# Editing a minibinder against a zinc ribbon domain-containing protein

The starting design was a 75-residue minibinder that laid one helix and one strand against its target, a zinc ribbon domain-containing protein. All structures and binding effects here were computed, so they are plausible estimates rather than measurements.

Target: MTEGTRFKVYCSQCREKVELPAPEFRLALGASRERTFYSFTCPACGASVRKIAGEKIVAALTAAGVHTMRLLPVDG

Starting design: SRDDMRIVDLYWRLRRKAERGEATRRDIRRVFRRIRRIARRAGIRIDLRAGNPNQVPSGLSPELAREWRRQMRRL

Co-folded model of the target and the binder:
Amino acid sequence: MTEGTRFKVYCSQCREKVELPAPEFRLALGASRERTFYSFTCPACGASVRKIAGEKIVAALTAAGVHTMRLLPVDG
Amino acid sequence: SRDDMRIVDLYWRLRRKAERGEATRRDIRRVFRRIRRIARRAGIRIDLRAGNPNQVPSGLSPELAREWRRQMRRL
Repeated sequence: MTEGTRFKVYCSQCREKVELPAPEFRLALGASRERTFYSFTCPACGASVRKIAGEKIVAALTAAGVHTMRLLPVDG
Repeated sequence: SRDDMRIVDLYWRLRRKAERGEATRRDIRRVFRRIRRIARRAGIRIDLRAGNPNQVPSGLSPELAREWRRQMRRL
């Protein structure tokens, strides 16, 4: 596990680039791209920021051990 | 979707509270119940074991960790 892994992300609320360690992120894995997202709390403004997560970002966050939740349709 | 985000937000907020040692048994029971209610209404099945084998927050007493595991089974 790479405990020192950090990610540069953009907070659309305060328009700041921030660098956060892996434990600050949440990853939601949905049944489609549109339902797969990551989120973080902006350290500058405190906003909960959510962004659609592409496959590359999903792989990077997963490898870093980010808290992950899988959200699947019940009737599927 | 909005329900997906709400579930993630509720869980994350509770988890951070637990990691700070501030979550009570009532917090855990109430938040997990709300998550289950939202998920059931939205037709969502939740799997918290994906991606992180240590799903129980580190700030919980043994008794609260048992409650957390109990709530996870009820999802």

The binder's first helix covered target residues Arg26, Phe37 and Met69, with salt bridges to the target's Arg35 and Glu24 at either end. Its strand paired backbone to backbone with the target's Arg70 and Leu72.

Each design was made from, and compared with, the best so far, called the reference. Below, edited residues belong to the binder, and the partners they touch belong to the target.

## Design 1

The edits were valine 8 to arginine, tryptophan 12 to tyrosine and leucine 48 to tyrosine. Val8 had touched Arg26 and Phe37, Trp12 Arg26, and Leu48 Met69.

Introduced into the reference, they produced a large loss in predicted binding. No reliable pose emerged, perhaps because Arg8 brought bulk and positive charge beside the target's Arg26.

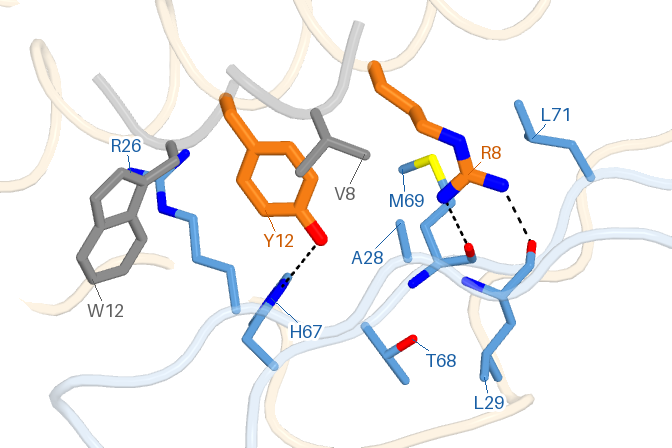
Valine 8 to arginine and tryptophan 12 to tyrosine near target Arg26 and Met69, with old side chains gray, new ones orange and target residues blue. The close-ups each come from a single predicted structure, whose polar contacts are dashed; the text follows the consensus of the predictions, so the two can differ.

## Design 2

This design changed arginine 15 to lysine, glutamate 19 to tyrosine and proline 53 to phenylalanine. Arg15 had hydrogen-bonded to His67, which Glu19 only grazed; Pro53 had no steady partner.

The predicted change in binding was an increase, making this the reference. Lys15 kept only packing against His67, while Phe53 replaced the binder's Leu48 against Met69, plausibly covering that nonpolar side chain better. The binder's Asp9 gained hydrogen bonds to Ser39 and Ser48, and its Trp12 to the Pro23 backbone.

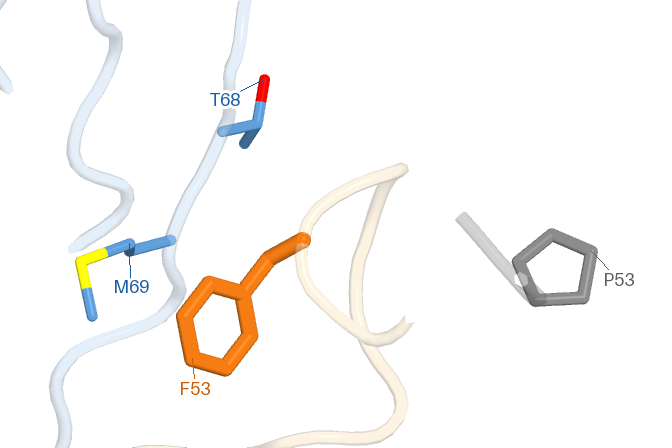
Proline 53 to phenylalanine beside target Thr68 and Met69, with the old binder laid onto the new pose.

## Design 3

Next came aspartate 4 to glutamate, aspartate 9 to isoleucine and arginine 45 to glutamate. Asp4 had paired with Arg35, Asp9 with Arg26 and two serines, and Arg45 with Leu72.

The edits greatly weakened predicted affinity, leaving no dependable pose. Isoleucine cannot make Asp9's polar contacts, which is one possible cause.

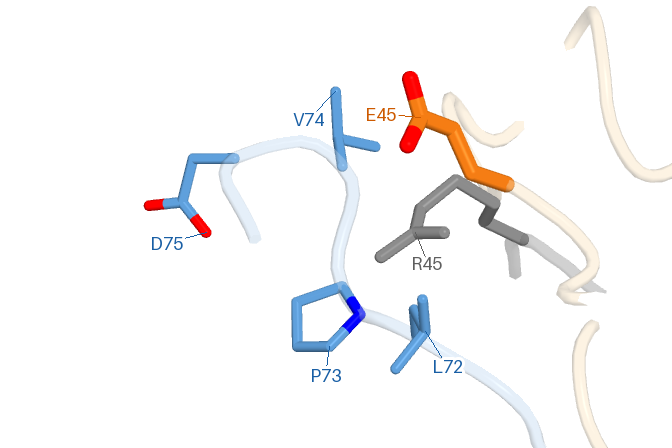
Arginine 45 to glutamate near target Leu72 and Asp75.

## Design 4

The helix took aspartate 4 to arginine, lysine 15 to proline and arginine 16 to aspartate. The old residues had met Arg35, His67 and Glu24, respectively.

With these edits, predicted binding suffered severely, and the binder could not be placed reliably. Both charge reversals probably turned attraction into repulsion, and proline may have distorted the helix.

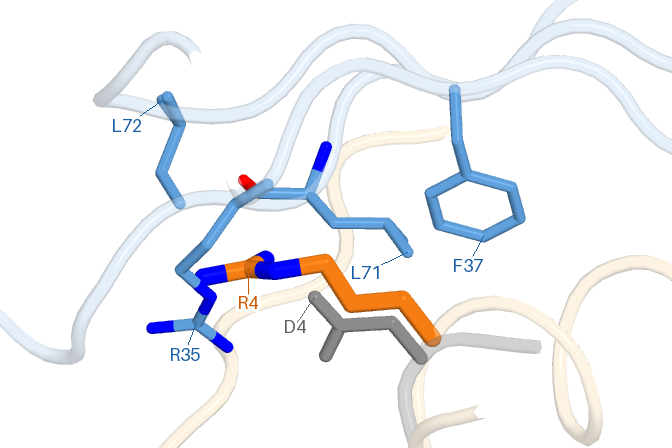
Aspartate 4 to arginine near target Arg35 and Phe37, laid onto the earlier pose.

## Design 5

The edits were methionine 5 to glutamate, aspartate 9 to asparagine and lysine 15 to tyrosine. Met5 had rested on Phe37, Ser48 and Arg50, Asp9 had paired with Arg26, and Lys15 had touched His67.

Together they produced a gain in predicted binding and were carried forward. Glu5 still packed against Phe37 but added a salt bridge to Arg50 and a hydrogen bond to Ser48, apparently suiting this basic patch. Asn9 hydrogen-bonded to Arg26 and Ser48, and Tyr15 lay against His67.

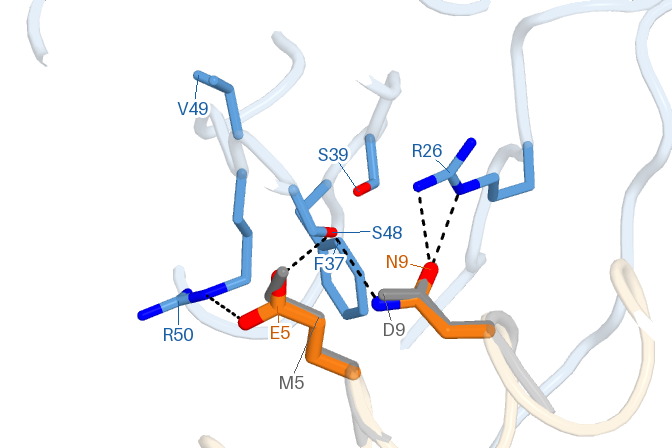
Methionine 5 to glutamate and aspartate 9 to asparagine near target Arg26, Ser48 and Arg50.

## Design 6

This design combined asparagine 9 to aspartate, tryptophan 12 to phenylalanine and isoleucine 46 to lysine. Asn9 had bonded to Arg26 and Ser48, and Trp12 to the Pro23 backbone; Ile46 had touched Leu71.

The computed change in binding was a steep decrease, with no trustworthy pose. Asp9 had served earlier, so the likelier causes were losing tryptophan's hydrogen bond and placing a charge against nonpolar Leu71.

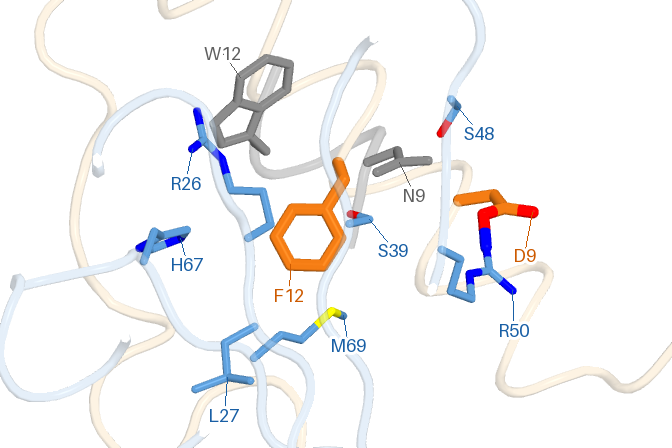
Tryptophan 12 to phenylalanine and asparagine 9 to aspartate near target Arg26, Ser48 and His67.

## Design 7

The helix took aspartate 4 to glutamate, glutamate 5 to histidine and arginine 16 to leucine. The old residues had formed salt bridges with Arg35, Arg50 and Glu24, respectively.

The edits left predicted affinity about as it was, and the reference stood. Glu4 kept its bridge. His5 hydrogen-bonded to Ser39 and Ser48, possibly offsetting the two bridges lost.

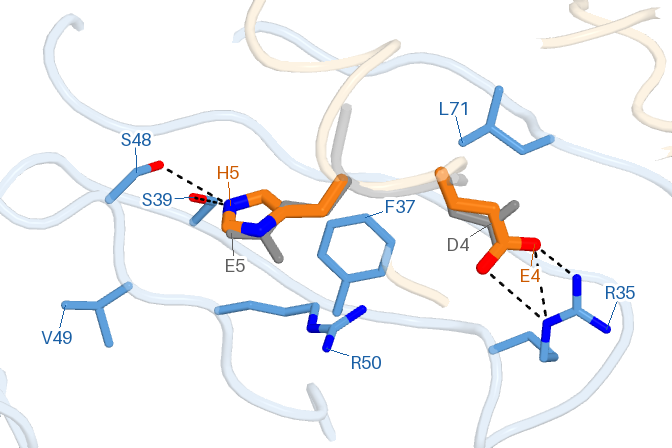
Glutamate 5 to histidine and aspartate 4 to glutamate near target Arg35, Ser39 and Arg50.

## Design 8

Next came aspartate 4 to leucine, leucine 48 to isoleucine and phenylalanine 53 to methionine. Asp4 had paired with Arg35, Leu48 had touched Met69, and Phe53 had covered His67 through Met69.

Here modelled binding suffered badly, and no pose was convincing. Removing both a salt bridge and an aromatic contact may explain this.

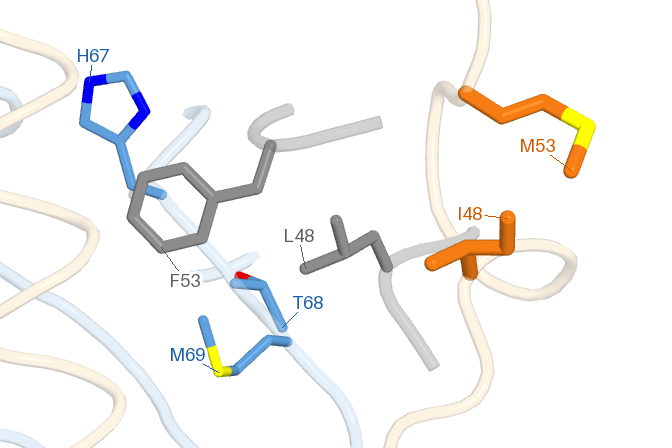
Phenylalanine 53 to methionine and leucine 48 to isoleucine near target His67 and Met69, laid onto the earlier pose.

## Design 9

The edits were isoleucine 35 to valine, aspartate 47 to glutamate and tryptophan 68 to phenylalanine. Only Asp47 had steadily met the target, through a backbone hydrogen bond with Arg70.

Introduced together, they produced a gain in predicted binding, and this design became the reference. Glu47 added packing and a salt bridge with Arg70, probably through its longer reach, and the binder's Arg49 paired with the Thr68 backbone. Val35 and Phe68 stayed off the interface, although indirect effects remained possible.

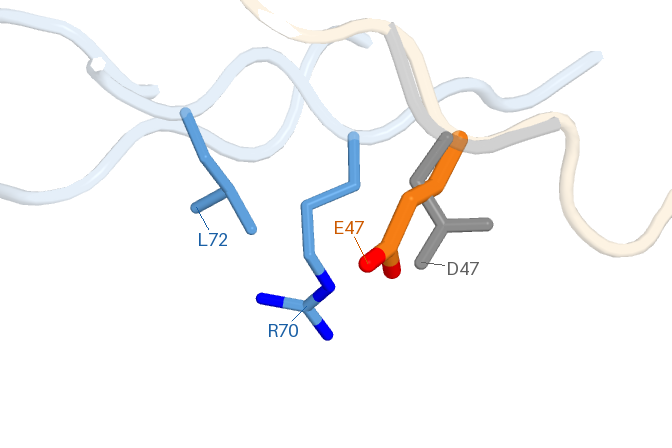
Aspartate 47 to glutamate beside target Arg70 and Leu72.

## Design 10

The strand took arginine 45 to asparagine, isoleucine 46 to tyrosine and alanine 50 to glutamate. Arg45 and Ala50 had made backbone bonds with Leu72 and Thr68; Ile46 had nestled against Met69 and Leu71.

The predicted change in binding was a large decrease, without a reliable pose. Tyrosine may have crowded the paired strands, and asparagine generally favors strands less than arginine.

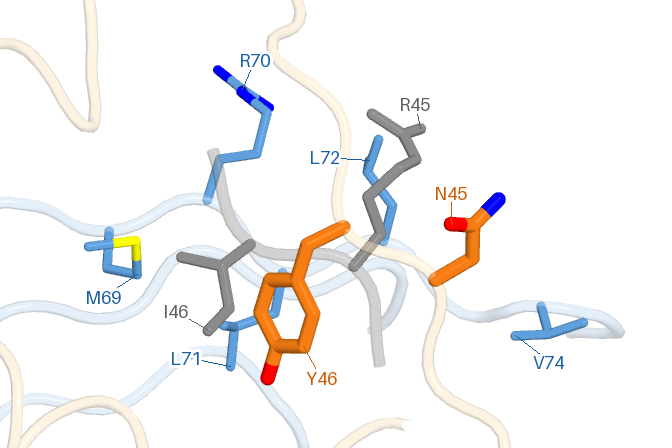
Arginine 45 to asparagine and isoleucine 46 to tyrosine near target Met69, Leu71 and Leu72.

## Design 11

This design changed glutamate 5 to tyrosine, glutamate 47 to aspartate and alanine 50 to asparagine. The glutamates had paired with Arg50 and Arg70, and Ala50 with the Thr68 backbone.

The edits weakened predicted affinity. Tyr5 kept its packing and bonded to Ser48, but both salt bridges and position 50's backbone bond disappeared, probably outweighing that addition.

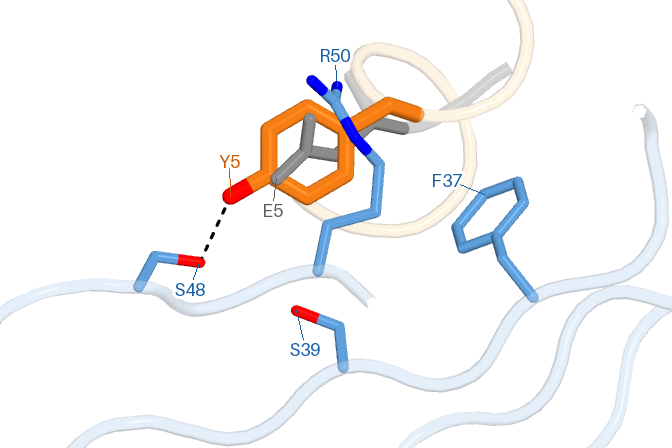
Glutamate 5 to tyrosine near target Phe37, Ser48 and Arg50.

## Design 12

The edits were tryptophan 12 to phenylalanine, glutamate 47 to aspartate and phenylalanine 53 to tyrosine. Trp12 had bonded to Pro23 and Glu47 to Arg70, while Phe53 had covered His67 through Met69.

With this combination, predicted binding suffered. Tyr53 bonded to the His67 backbone but left Met69, Phe12 lacked the Pro23 bond, and Asp47 lost the salt bridge. Any of these could have contributed.

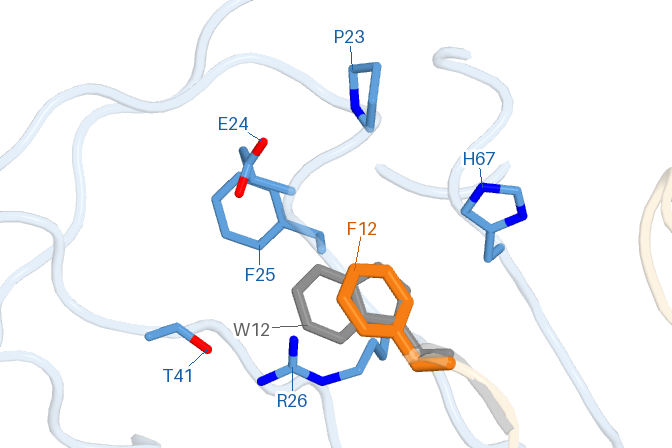
Tryptophan 12 to phenylalanine near target Pro23, Arg26 and His67.

## Design 13

Next came aspartate 4 to lysine, isoleucine 44 to leucine and glutamate 47 to glutamine. The acids had paired with Arg35 and Arg70, and Ile44 had touched Leu71.

Placed in the reference, the edits produced a large loss in computed binding and no dependable pose. Depriving two target arginines of their acidic partners was a likely cause.

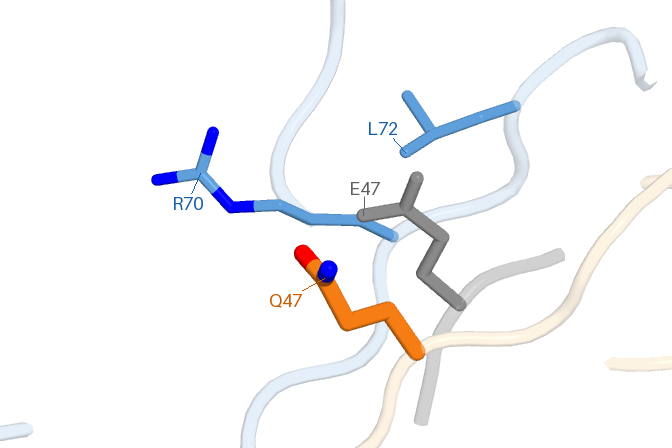
Glutamate 47 to glutamine beside target Arg70 and Leu72.

## Design 14

This design combined tryptophan 12 to tyrosine, glycine 43 to leucine and asparagine 52 to glutamine. Trp12 had touched Pro23, Glu24, Arg26 and His67; Gly43 had bonded to Val74, and Asn52 had grazed His67.

The expected change in binding was a sharp decrease. Leu43 added packing on Val74, but the binder shifted and Tyr12 retained only Arg26, suggesting that tryptophan had helped seat the helix.

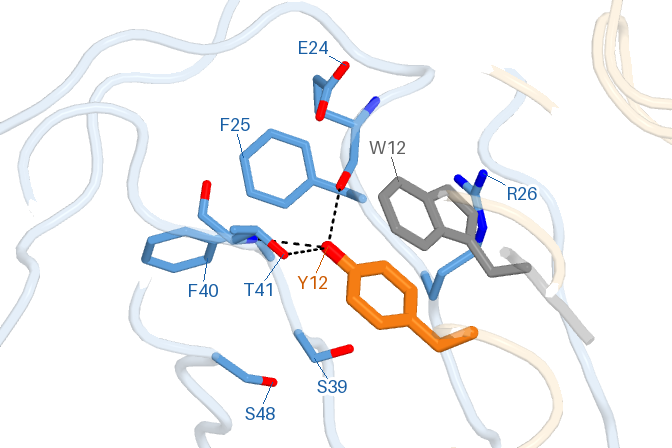
Tryptophan 12 to tyrosine near target Glu24 and Arg26.

## Design 15

The edits were glutamate 5 to aspartate, glycine 43 to arginine and phenylalanine 53 to methionine. Glu5 had met Phe37 and Arg50, Gly43 Val74, and Phe53 His67 through Met69.

They greatly weakened predicted affinity. Arg43 kept the backbone bond and Asp5 the salt bridge, but Asp5 missed Phe37 and Met53 found no steady partner. Lost packing was the probable cost.

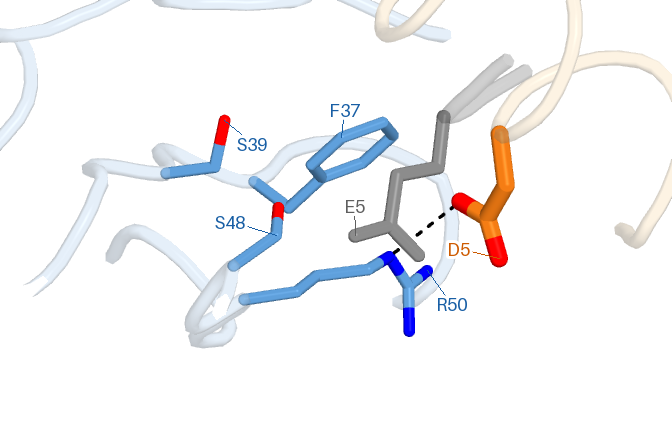
Glutamate 5 to aspartate near target Phe37 and Arg50.

## Design 16

This design changed glutamate 5 to histidine, isoleucine 7 to leucine and glutamate 47 to aspartate. The glutamates had paired with Arg50 and Arg70; Ile7 had brushed Met69 and Leu71.

In this case, predicted binding suffered. His5 again bonded to both serines, Leu7 made no steady contact, and both salt bridges vanished, as did the bond from binder Arg49 to Thr68. Since design 7 had tolerated His5, Asp47 was the stronger suspect.

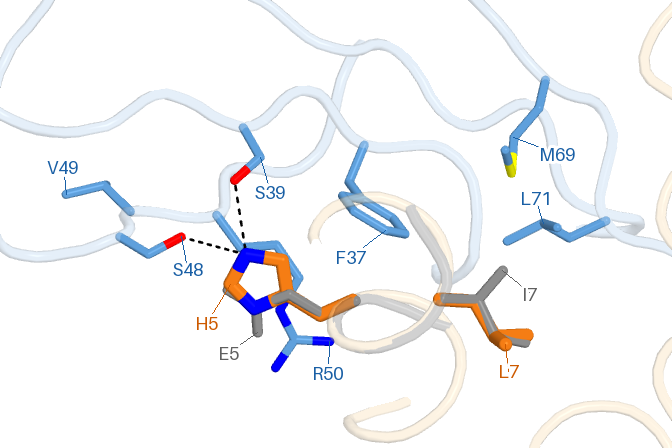
Glutamate 5 to histidine and isoleucine 7 to leucine near target Phe37, Arg50 and Leu71.

## Design 17

Next came asparagine 9 to glutamine, leucine 48 to valine and phenylalanine 53 to methionine. Asn9 had bonded to Arg26 and Ser48, and the other two had shared Met69.

Together they produced a large loss in predicted binding. Val48 still reached Met69, but Gln9 kept only Ser48 and Met53 only His67. The binder's Trp12 also lost Pro23, suggesting that both helix and loop had loosened.

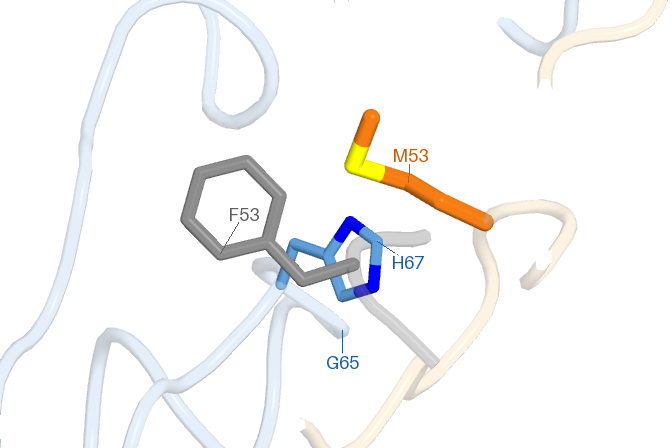
Phenylalanine 53 to methionine near target Gly65 and His67, with the old binder laid onto the new pose.

## Design 18

The edits were valine 8 to alanine, glycine 51 to lysine and asparagine 52 to arginine. Val8 had sat among Arg26, Phe37 and Met69; Gly51's backbone had bonded to His67, which Asn52 grazed.

The predicted change in binding was a large decrease. The binder moved, Ala8 reached only Phe37, and the edited loop residues left His67. Alanine was probably too small, and the loop may have needed glycine's flexibility.

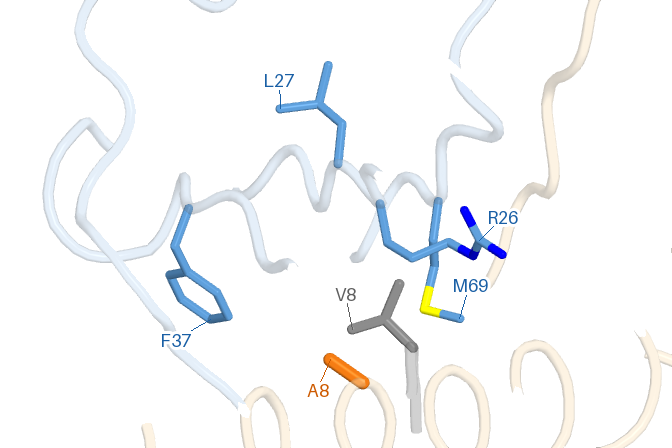
Valine 8 to alanine among target Arg26, Phe37 and Met69.

## Design 19

This design combined arginine 16 to tyrosine, isoleucine 46 to leucine and glycine 51 to threonine. Arg16 had paired with Glu24, Ile46 had touched Met69 and Leu71, and Gly51 had bonded to His67.

The edits greatly weakened predicted affinity, leaving no reliable pose. Design 7 had managed without Arg16, so altered strand packing or a constrained loop seemed likelier causes.

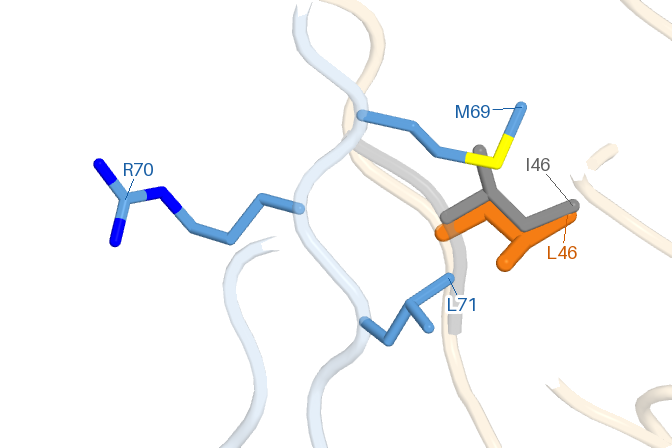
Isoleucine 46 to leucine beside target Met69 and Leu71.

## What the target wants from a binder

Design 9 was the best overall, with a confidently modelled interface and far better predicted binding than the start. It carried the edits of designs 2, 5 and 9, with Tyr15 superseding Lys15.

Final design: SRDDERIVNLYWRLYRKAYRGEATRRDIRRVFRRVRRIARRAGIRIELRAGNFNQVPSGLSPELAREFRRQMRRL

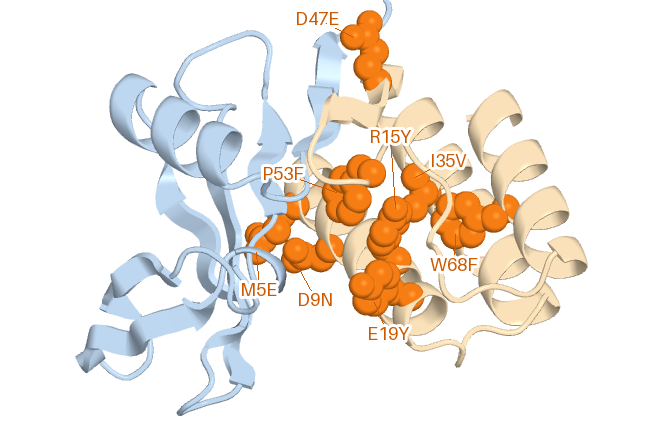
The final complex, with the target pale blue, the binder pale orange and side chains that differ from the start as orange spheres.

Because edits came in threes, preferences at single positions remain inferences. On the binder's helix, the predictions favored an acid at 4 facing Arg35, valine at 8 against Phe37 and Met69, a short polar residue at 9 facing Arg26, and tryptophan at 12 bonding to Pro23. Position 5 suited glutamate or histidine, both of which combined packing on Phe37 with polar contacts.

Along the binder's strand and loop, they favored intact backbone pairing, isoleucine at 46 against Met69 and Leu71, glutamate at 47 reaching Arg70, glycine at 51, and phenylalanine at 53 over His67 through Met69.

They disfavored positive charges facing the target's arginines, proline within the helix, shorter acids at 5 and 47, and even conservative substitutes for the binder's Trp12, Ile46 and Phe53.